The target was a DUF167 domain-containing protein from Candidatus Binatus sp.

Target sequence: MTDPPNRRERAKPNDPSWMRIGVGEIVIDVSAQPRSSRRGVVRAGPQGLVIAVNSAPEKGKANDELIDYLADELRIPRAAIMMIRGATSRKKIIRIITHEPTRIAARLTRISNPE

Starting antibody Fv (chains H: and L:, each numbered sequentially): VH: QVQLQQSGAEVKKPGESLKISCEASGYTSILDLIGWVRQMPGKGLEWMGIIGIYFGLTRYSPPFQGQVTITADRSITTAYLEWSSLKASDTAMYYCARLERREIGYVMDPWGQGTLVTVSS VL: DIQMTQSPDSLAVSLGERATINCESSQTLVFFNFGLDALAWYQQKPGQPPKLLISWASTRESGVPDRFSGSGSGTSFTLTISSLQAEDVAVYYCQQDLFLPFTFGQGTRLEIK

Backbone model:
């Protein structure tokens, strides 16, 4: 086992472009892909964390599935996940309330690389 | 109506320890955040760090990491700023402020009245 | 860390005249491309703690007089006092709240000419 290849990158002050780690919370930039035959993270980058869901966007079904997916992946209660912007848009800002922000951030980073 | 009451002014000598307090009245959220700000005589505002009162999670601005300790007592909704060994350069006004969570972002509102710390031999 | 630079460092303006204070950030303060800037303005009168005036670059907080306004986006922001009053003598600070640690500009001292 080896150390990370570049310690300066680990010391950089910036979070990934789609994630902000706070105290007691994490905020993420998500782009939803509704009506997909696939479910889960598609990619991550400057356009946000792209997550495909099966549900249609109507009547909040895609939003509900998106929140359920994140709750399951992060192993946190659904109630800890808030969609603070983008309820009627594919681009969303999601707040995750947690007393374990480091663990949640590590999990989010892991699922963002869906290989 | 949230109010922040800070402990009184302190006159100390170099090498002494000090713990100043910031008591919040009127709020009891498990996600409440208290930030500390230093203002050296005649200088601007310097963000020192924050603490979540309920879980004690902290985040420091780099110049203050390892120089001070921020703690909290959730039973009395009080945050603390502590030095193990004061230096003359620690002479400053110290403010606490509530970081009010908005839909997006944070603002510092309200602020405590300030605690003047004077360190001289 | 995001550096915040204010200009001018001090400013003297006649009563009833317009005062303009500028703030530059070392990187964009736009919050996730939603058109909101994580920029606040604070007023500190002599002997008092700071007071929040403006959030999100342009949103005037409750109880703040209409003569105060904020503008700008991205990396360049402005606080304007449209008709200066005697009670506006203070030091004004911009602050970013996009990334911890939240950082202040160095302050702009406003005086009556």
């Amino acid at each position: 086992m080896t150390d990370p290849p570049n310690r300066r990158e680990r010391a950089k002050p910036n979070d990934p472009s789609w994630m902000r780690i706070g105290v007691g919370e994490i905020v993420i930039d998500v782009s939803a892909q509704p009506r997909s035959s696939r479910r889960g993270v598609v990619r991550a980058g400057p356009q946000g964390l792209v997550i495909a869901v099966n549900s249609a966007p109507e009547k909040g079904k895609a939003n509900d599935e998106l929140i359920d997916y994140l709750a399951d992946e992060l192993r946190i209660p659904r109630a800890a996940i808030m969609m603070i912007r983008g309820a009627t848009s594919r681009k969303k800002i999601i707040r995750i309330i947690t007393h374990e922000p480091t663990r949640i951030a590590a999990r989010l980073t892991r699922i963002s690389n869906p290989e | 109506q949230v109010q922040l009451q800070q402990s009184g002014a302190e006159v100390k000598k170099p090498g002494e320890s000090l713990k100043i307090s910031c008591e919040a009245s009127g709020y009891t959220s498990i996600l409440d955040l208290i930030g500390w700000v230093r203002q050296m005589p005649g200088k601007g505002l310097e963000w020192m760090g924050i603490i979540g009162i309920y879980f004690g999670l902290t985040r420091y601005s780099p110049p203050f990491q390892g120089q001070v300790t921020i703690t909290a007592d959730r039973s009395i909704t009080t945050a603390y700023l502590e030095w193990s060994s004061l230096k003359a350069s620690d002479t400053a006004m110290y403010y606490c402020a509530r970081l009010e969570r908005r839909e997006i972002g944070y603002v510092m509102d309200p602020w405590g009245q300030g605690t003047l710390v004077t360190v001289s031999s | 860390d995001i550096q915040m630079t204010q200009s001018p460092d001090s400013l003297a303006v006649s009563l009833g005249e317009r005062a303009t204070i500028n703030c530059e950030s070392s990187q964009t303060l736009v919050f996730f491309n939603f058109g909101l800037d994580a920029l606040a303005w604070y007023q500190q009168k002599p002997g008092q703690p700071p007071k929040l005036l403006i959030s999100w670059a342009s949103t005037r907080e409750s109880g703040v007089p209409d003569r105060f306004s904020g503008s700008g986006s991205g990396t360049s922001f402005t606080l304007t006092i449209s008709s200066l009053q005697a009670e506006d003598v203070a030091v004004y600070y911009c602050q970013q709240d996009l990334f911890l640690p939240f950082t202040f500009g160095q302050g702009t001292r406003l005086e009556i000419k």

All structures and binding outcomes here were computed, not measured.

## Trial 1: L:F32G

With L:F32G, the binder was expected to bind more tightly. In CDR-L1, L:F32 had lain against target W18, R20, V27, I28, D29 and I93 (unprefixed residues are the target's throughout), whereas glycine only grazed D29. Neighboring L:F31 gained W18 and M19, and H:Y106 reached R20. Removing one ring may have let the adjacent one settle onto this largely hydrophobic patch. The variant became the baseline.

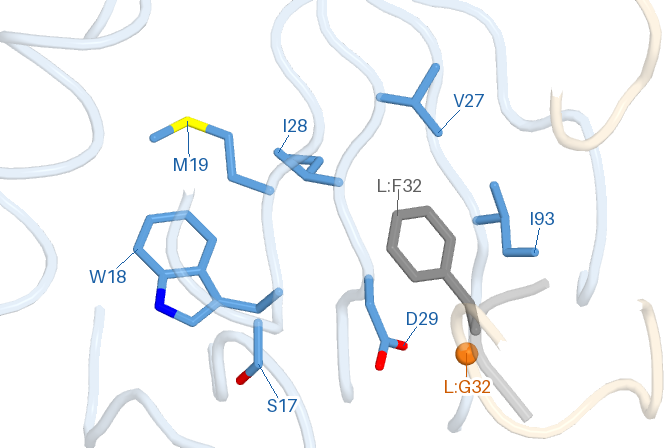
L:F32G near target W18, V27, D29 and I93, with the old side chain gray, the new one orange and target residues blue. Dashes in these pictures mark polar contacts in a single prediction; the description keeps to bonds found in a majority of the models.

## Trial 2: H:L57N/L:F34D

H:L57N/L:F34D gave a large predicted loss in affinity. H:L57 in CDR-H2 had contacted H99 and P101, and L:F34 in CDR-L1 had covered R85, G86, K91, K92 and I93. The variant could not be placed reliably, so its contacts were unknown. Losing two hydrophobic side chains was a plausible cause, but their shares could not be separated.

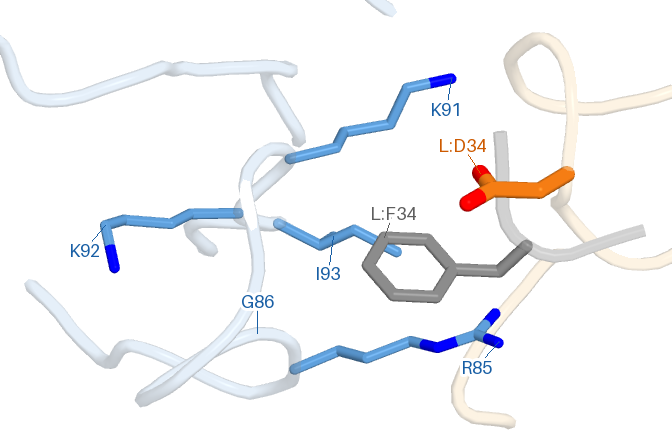
L:F34D with target R85, G86, K91, K92 and I93.

## Trial 3: L:G32H

With L:G32H installed, the binder was predicted to be inferior. Histidine reached S17 and P46, which glycine had not, but H:Y106 lost R20. Both rings tried here fared worse than glycine, suggesting that the loop needed room or flexibility.

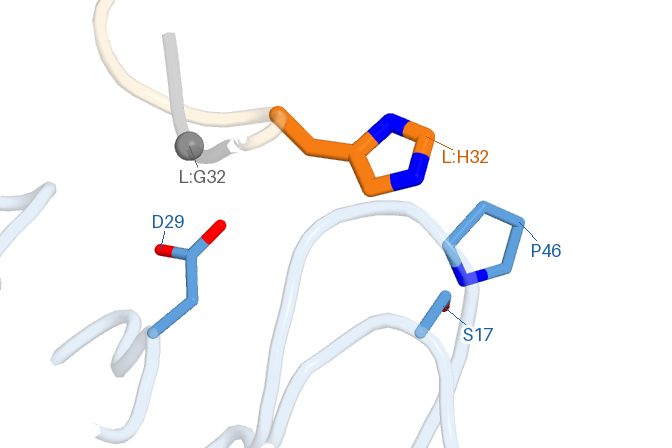
L:G32H with target S17, D29 and P46.

## Trial 4: H:G52S

H:G52S was expected to strengthen binding. Like glycine, the CDR-H2 serine only brushed V23. However, nearby H:F55 gained G24, I97 and T98, while H:L31 lost I97. The benefit was probably indirect, through better seating of the loop. The mutation was carried forward.

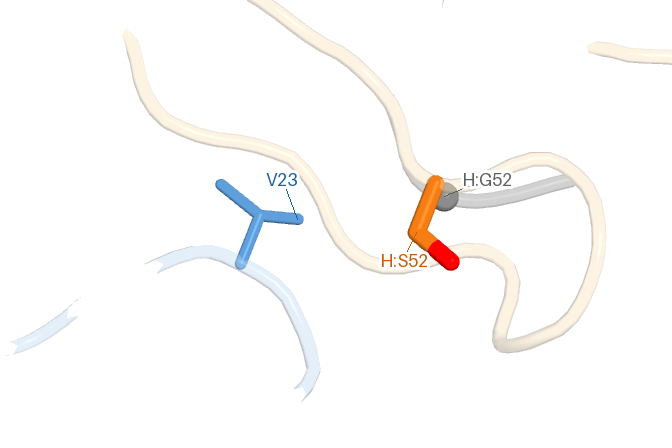
H:G52S beside target V23.

## Trial 5: L:F99T

With L:F99T, the binder was expected to bind less tightly. The CDR-L3 ring had rested against D15 and R20, while threonine made no lasting contact. The binder shifted, bringing CDR-H1 against R95 and I97 but breaking hydrogen bonds from H:R101 to the V23 backbone and from H:Y106 to E25. Aromatic rings pair well with arginine, and this one may have steadied the binder's orientation.

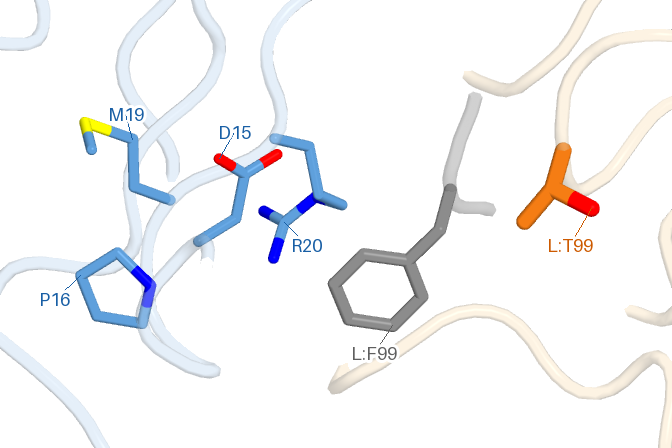
L:F99T with target D15, P16, M19 and R20.

## Trial 6: L:V30D/L:F99T

L:V30D/L:F99T gave a predicted loss in affinity. Neither valine nor aspartate at this CDR-L1 position held the target, and threonine again gave up D15 and R20. New contacts elsewhere, including a backbone hydrogen bond between L:G32 and K91, apparently did not make up for the missing ring.

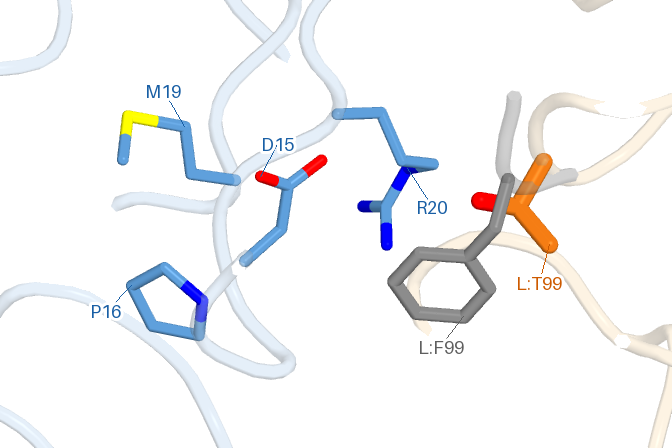
L:F99T, one mutation of the pair, with target D15, P16, M19 and R20.

## Trial 7: H:L33D/L:F34R

With H:L33D/L:F34R installed, the binder was predicted to be about equivalent. Aspartate in CDR-H1 loosened the contact with V23, although H:S52 moved against that residue. Of the surface L:F34 had covered, arginine kept only R85, placing two positive charges close together. The contacts did not explain why this was tolerated, and the baseline stood.

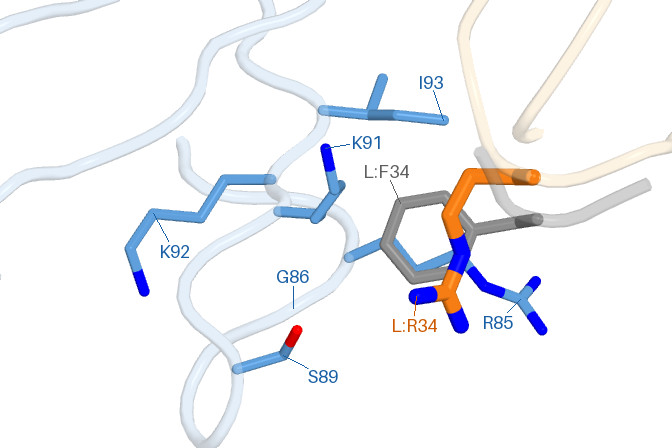
L:F34R with target R85, K91, K92 and I93.

## Trial 8: L:L100A

L:L100A was expected to weaken binding. The CDR-L3 leucine had leaned on G22, which alanine did not steadily reach, and L:F99 lost D15. Despite heavy-chain gains at R95 and I97, the result suggested that the backbone exposed at G22 was best covered by a longer side chain.

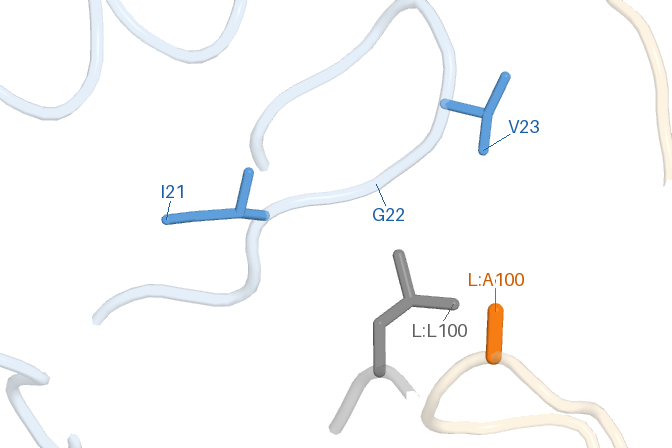
L:L100A with target I21, G22 and V23.

## Trial 9: H:E103W

With H:E103W, the binder was expected to bind less tightly. The CDR-H3 glutamate had formed a salt bridge with R85. Tryptophan lay against the same arginine but could not balance its charge, a likely reason for the decline. H:L31 gained I97, and L:F99 lost D15.

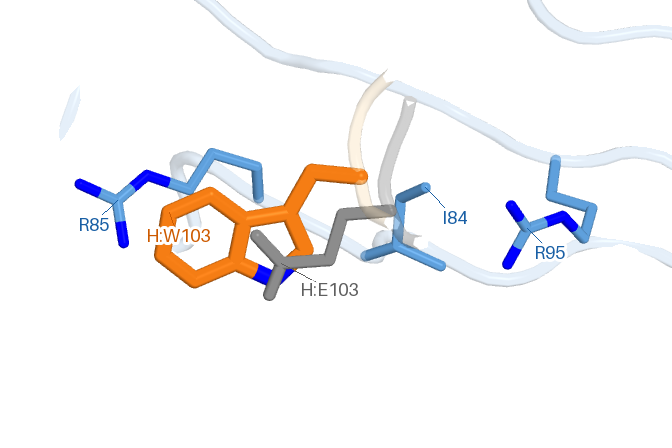
H:E103W with target I84, R85 and R95.

## Trial 10: L:L36Q

L:L36Q gave a predicted loss in affinity. The CDR-L1 leucine had only skimmed R85, and glutamine made no stable contact. The binder shifted, gaining at R95 and I97, while L:F34 lost K91 and K92 and H:R101 lost its hydrogen bond to V23. The leucine may have mattered mainly by supporting its own loop.

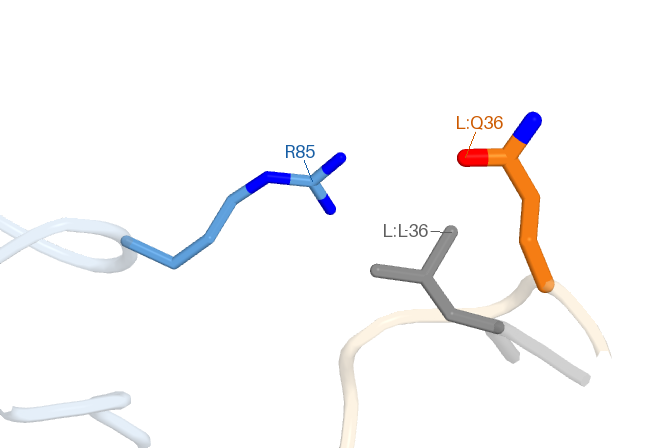
L:L36Q beside target R85.

## Trial 11: L:L36Y

With L:L36Y installed, the binder was predicted to be inferior. Tyrosine sat against R85 and hydrogen-bonded to it, and L:D97 gained a backbone hydrogen bond to R20. As with glutamine, however, H:R101 lost its bond to V23. Added contacts did not ensure improvement, consistent with a structural role for the leucine.

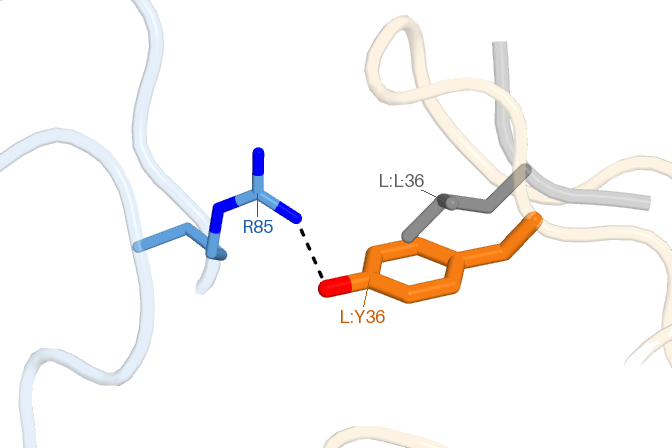
L:L36Y beside target R85.

## Trial 12: H:D32Y/H:S52N

H:D32Y/H:S52N was expected to make binding neither stronger nor weaker. Neither residue at H:32, in CDR-H1, engaged the target steadily. Asparagine went beyond serine's light touch, meeting V23 and hydrogen-bonding to its backbone, and H:L57 also reached V23. Meanwhile H:L33 and H:R101 lost their hold on that residue, so gains and losses may have canceled. The pair was not kept.

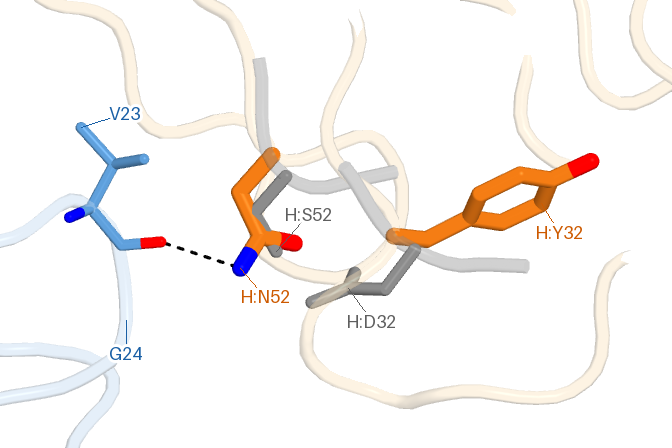
H:D32Y/H:S52N with target V23 and G24.

## Trial 13: H:R101K/L:F31I

With H:R101K/L:F31I, the binder was expected to bind far less tightly. Lysine in CDR-H3 kept the salt bridge with E25, but lost the hydrogen bond to V23 and lay near the positive R95. L:F31 had spanned W18, M19, R20, V27, I28, D29 and I93, whereas isoleucine only grazed R20 and I93. Losing that broad aromatic contact seemed the likelier cause, though neither mutation was tested alone.

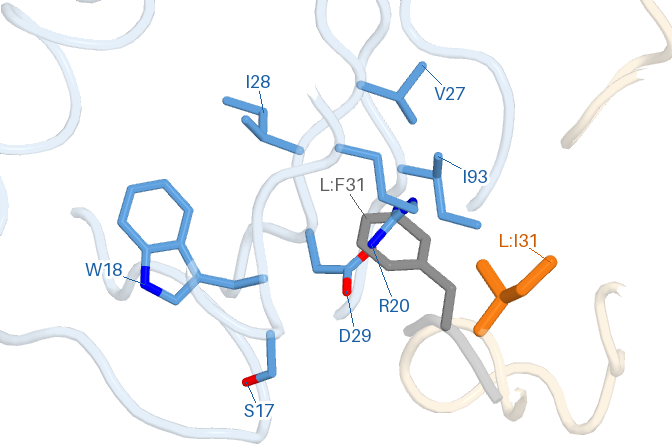
L:F31I with target W18, R20, V27, I28, D29 and I93.

## Trial 14: L:F34N

L:F34N gave a predicted loss in affinity. Asparagine kept R85 but gave up G86, K91, K92 and I93. A short polar group probably covered the nonpolar parts of these residues poorly. The longer arginine had been tolerated alongside H:L33D, so a ring was not necessarily essential.

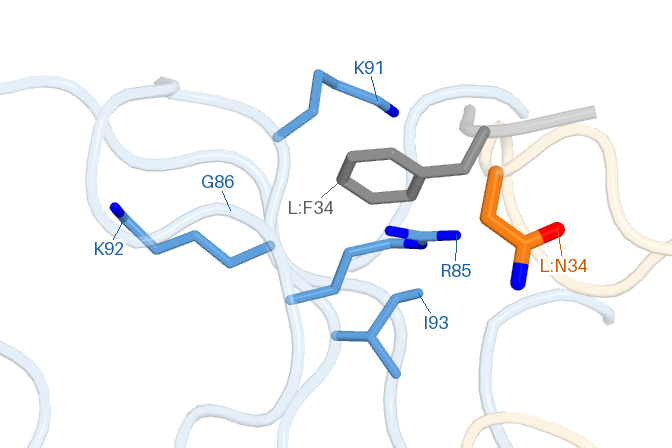
L:F34N with target R85, G86, K91, K92 and I93.

## Trial 15: H:Y106V

With H:Y106V installed, the binder was predicted to be inferior. The CDR-H3 tyrosine had hydrogen-bonded to E25, while valine, shorter and without a hydroxyl, made no persistent contact. L:L98 also lost R20, suggesting that the ring helped support nearby contacts.

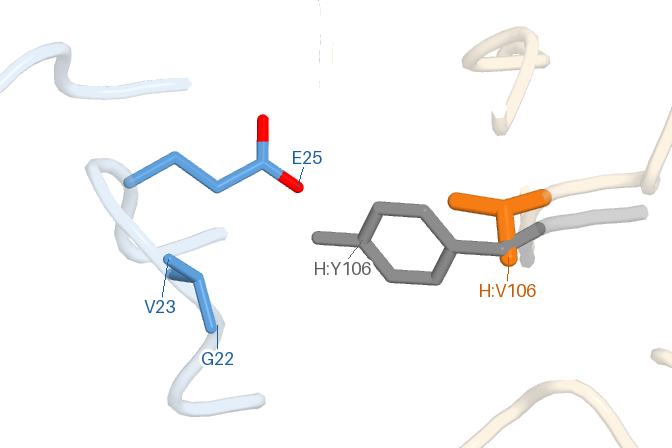
H:Y106V with target G22, V23 and E25.

## Trial 16: H:I50V/H:S52N

H:I50V/H:S52N was expected to strengthen binding. The smaller valine in CDR-H2 eased away from V23, while asparagine again met V23 and hydrogen-bonded to its backbone. The binder shifted: H:L57 reached V23, H:L31 regained I97, and H:R59 traded its V23 contact for a hydrogen bond to the G22 backbone. H:R101 lost its bond to V23, and L:F34 lost K91. Since asparagine had brought no gain alongside H:D32Y, valine may have made room for it, but neither mutation was isolated. Both entered the baseline.

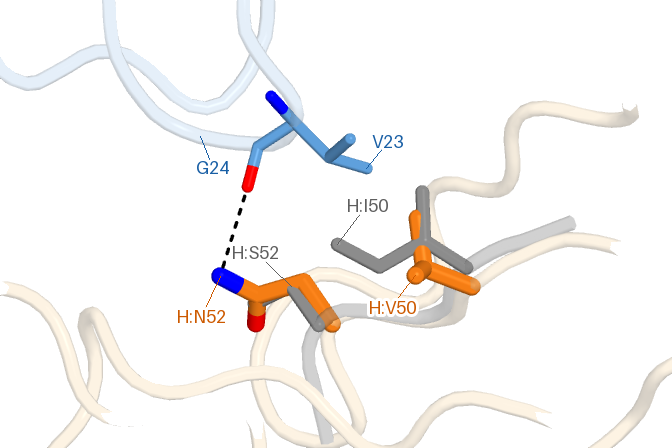
H:I50V/H:S52N with target V23 and G24.

## Trial 17: H:I104L

With H:I104L, the binder was expected to bind less tightly. The CDR-H3 isoleucine had lightly touched R20, V27 and I93. Leucine pressed on I93 alone, and L:N33 lost its hydrogen bond to the K91 backbone. The different branching may have disturbed the neighboring light-chain loop.

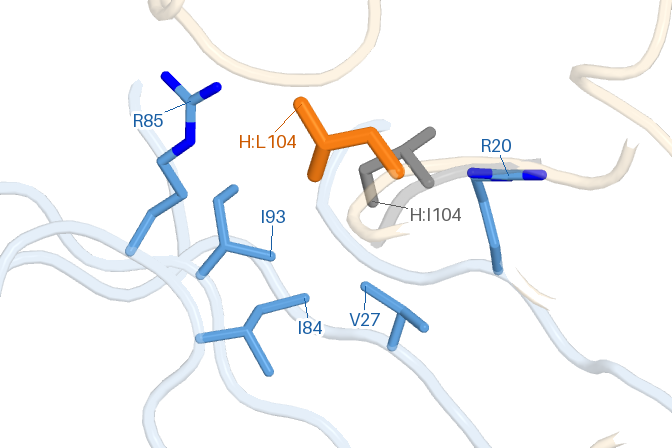
H:I104L with target R20, V27, R85 and I93.

## Final design

The best design came from trial 16 and differed from the start by H:I50V/H:G52N/L:F32G. It was predicted to bind far better than the starting Fv, with a confidently modeled interface.

Final sequence: VH: QVQLQQSGAEVKKPGESLKISCEASGYTSILDLIGWVRQMPGKGLEWMGVINIYFGLTRYSPPFQGQVTITADRSITTAYLEWSSLKASDTAMYYCARLERREIGYVMDPWGQGTLVTVSS VL: DIQMTQSPDSLAVSLGERATINCESSQTLVFGNFGLDALAWYQQKPGQPPKLLISWASTRESGVPDRFSGSGSGTSFTLTISSLQAEDVAVYYCQQDLFLPFTFGQGTRLEIK

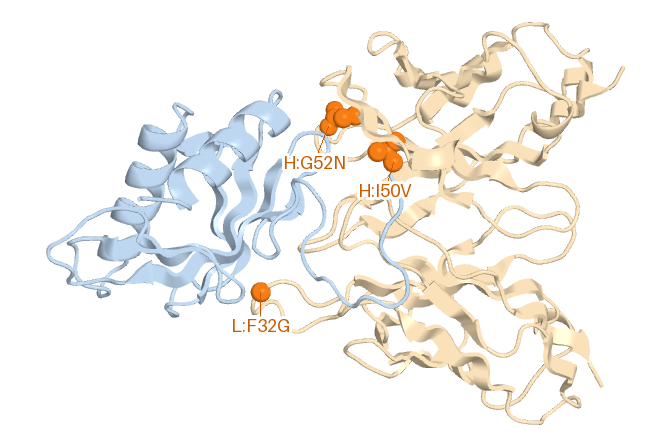
The final complex, with the target pale blue, the binder pale orange and side chains that differ from the start as orange spheres.

The predictions favored an aromatic ring at L:31 across the W18, V27 and I93 patch, with glycine beside it at L:32. They also favored phenylalanine at L:99 against R20, leucine at L:100 over G22, a large side chain at L:34 near R85 and I93, and glutamate at H:103 to pair with R85.

Around V23, the best model combined hydrophobic H:L33 and H:L57 with asparagine at H:52 and the smaller valine at H:50. H:N52 and H:R59 hydrogen-bonded to the target backbone, H:F55 covered I97 to H99, and H:R101 lay against E25 and R95.

The predictions disfavored rings at L:32, short polar residues at L:34 and L:99, and removal of the charge at H:103. They also favored retaining L:L36, H:I104 and H:Y106, although these made little direct contact in the final model.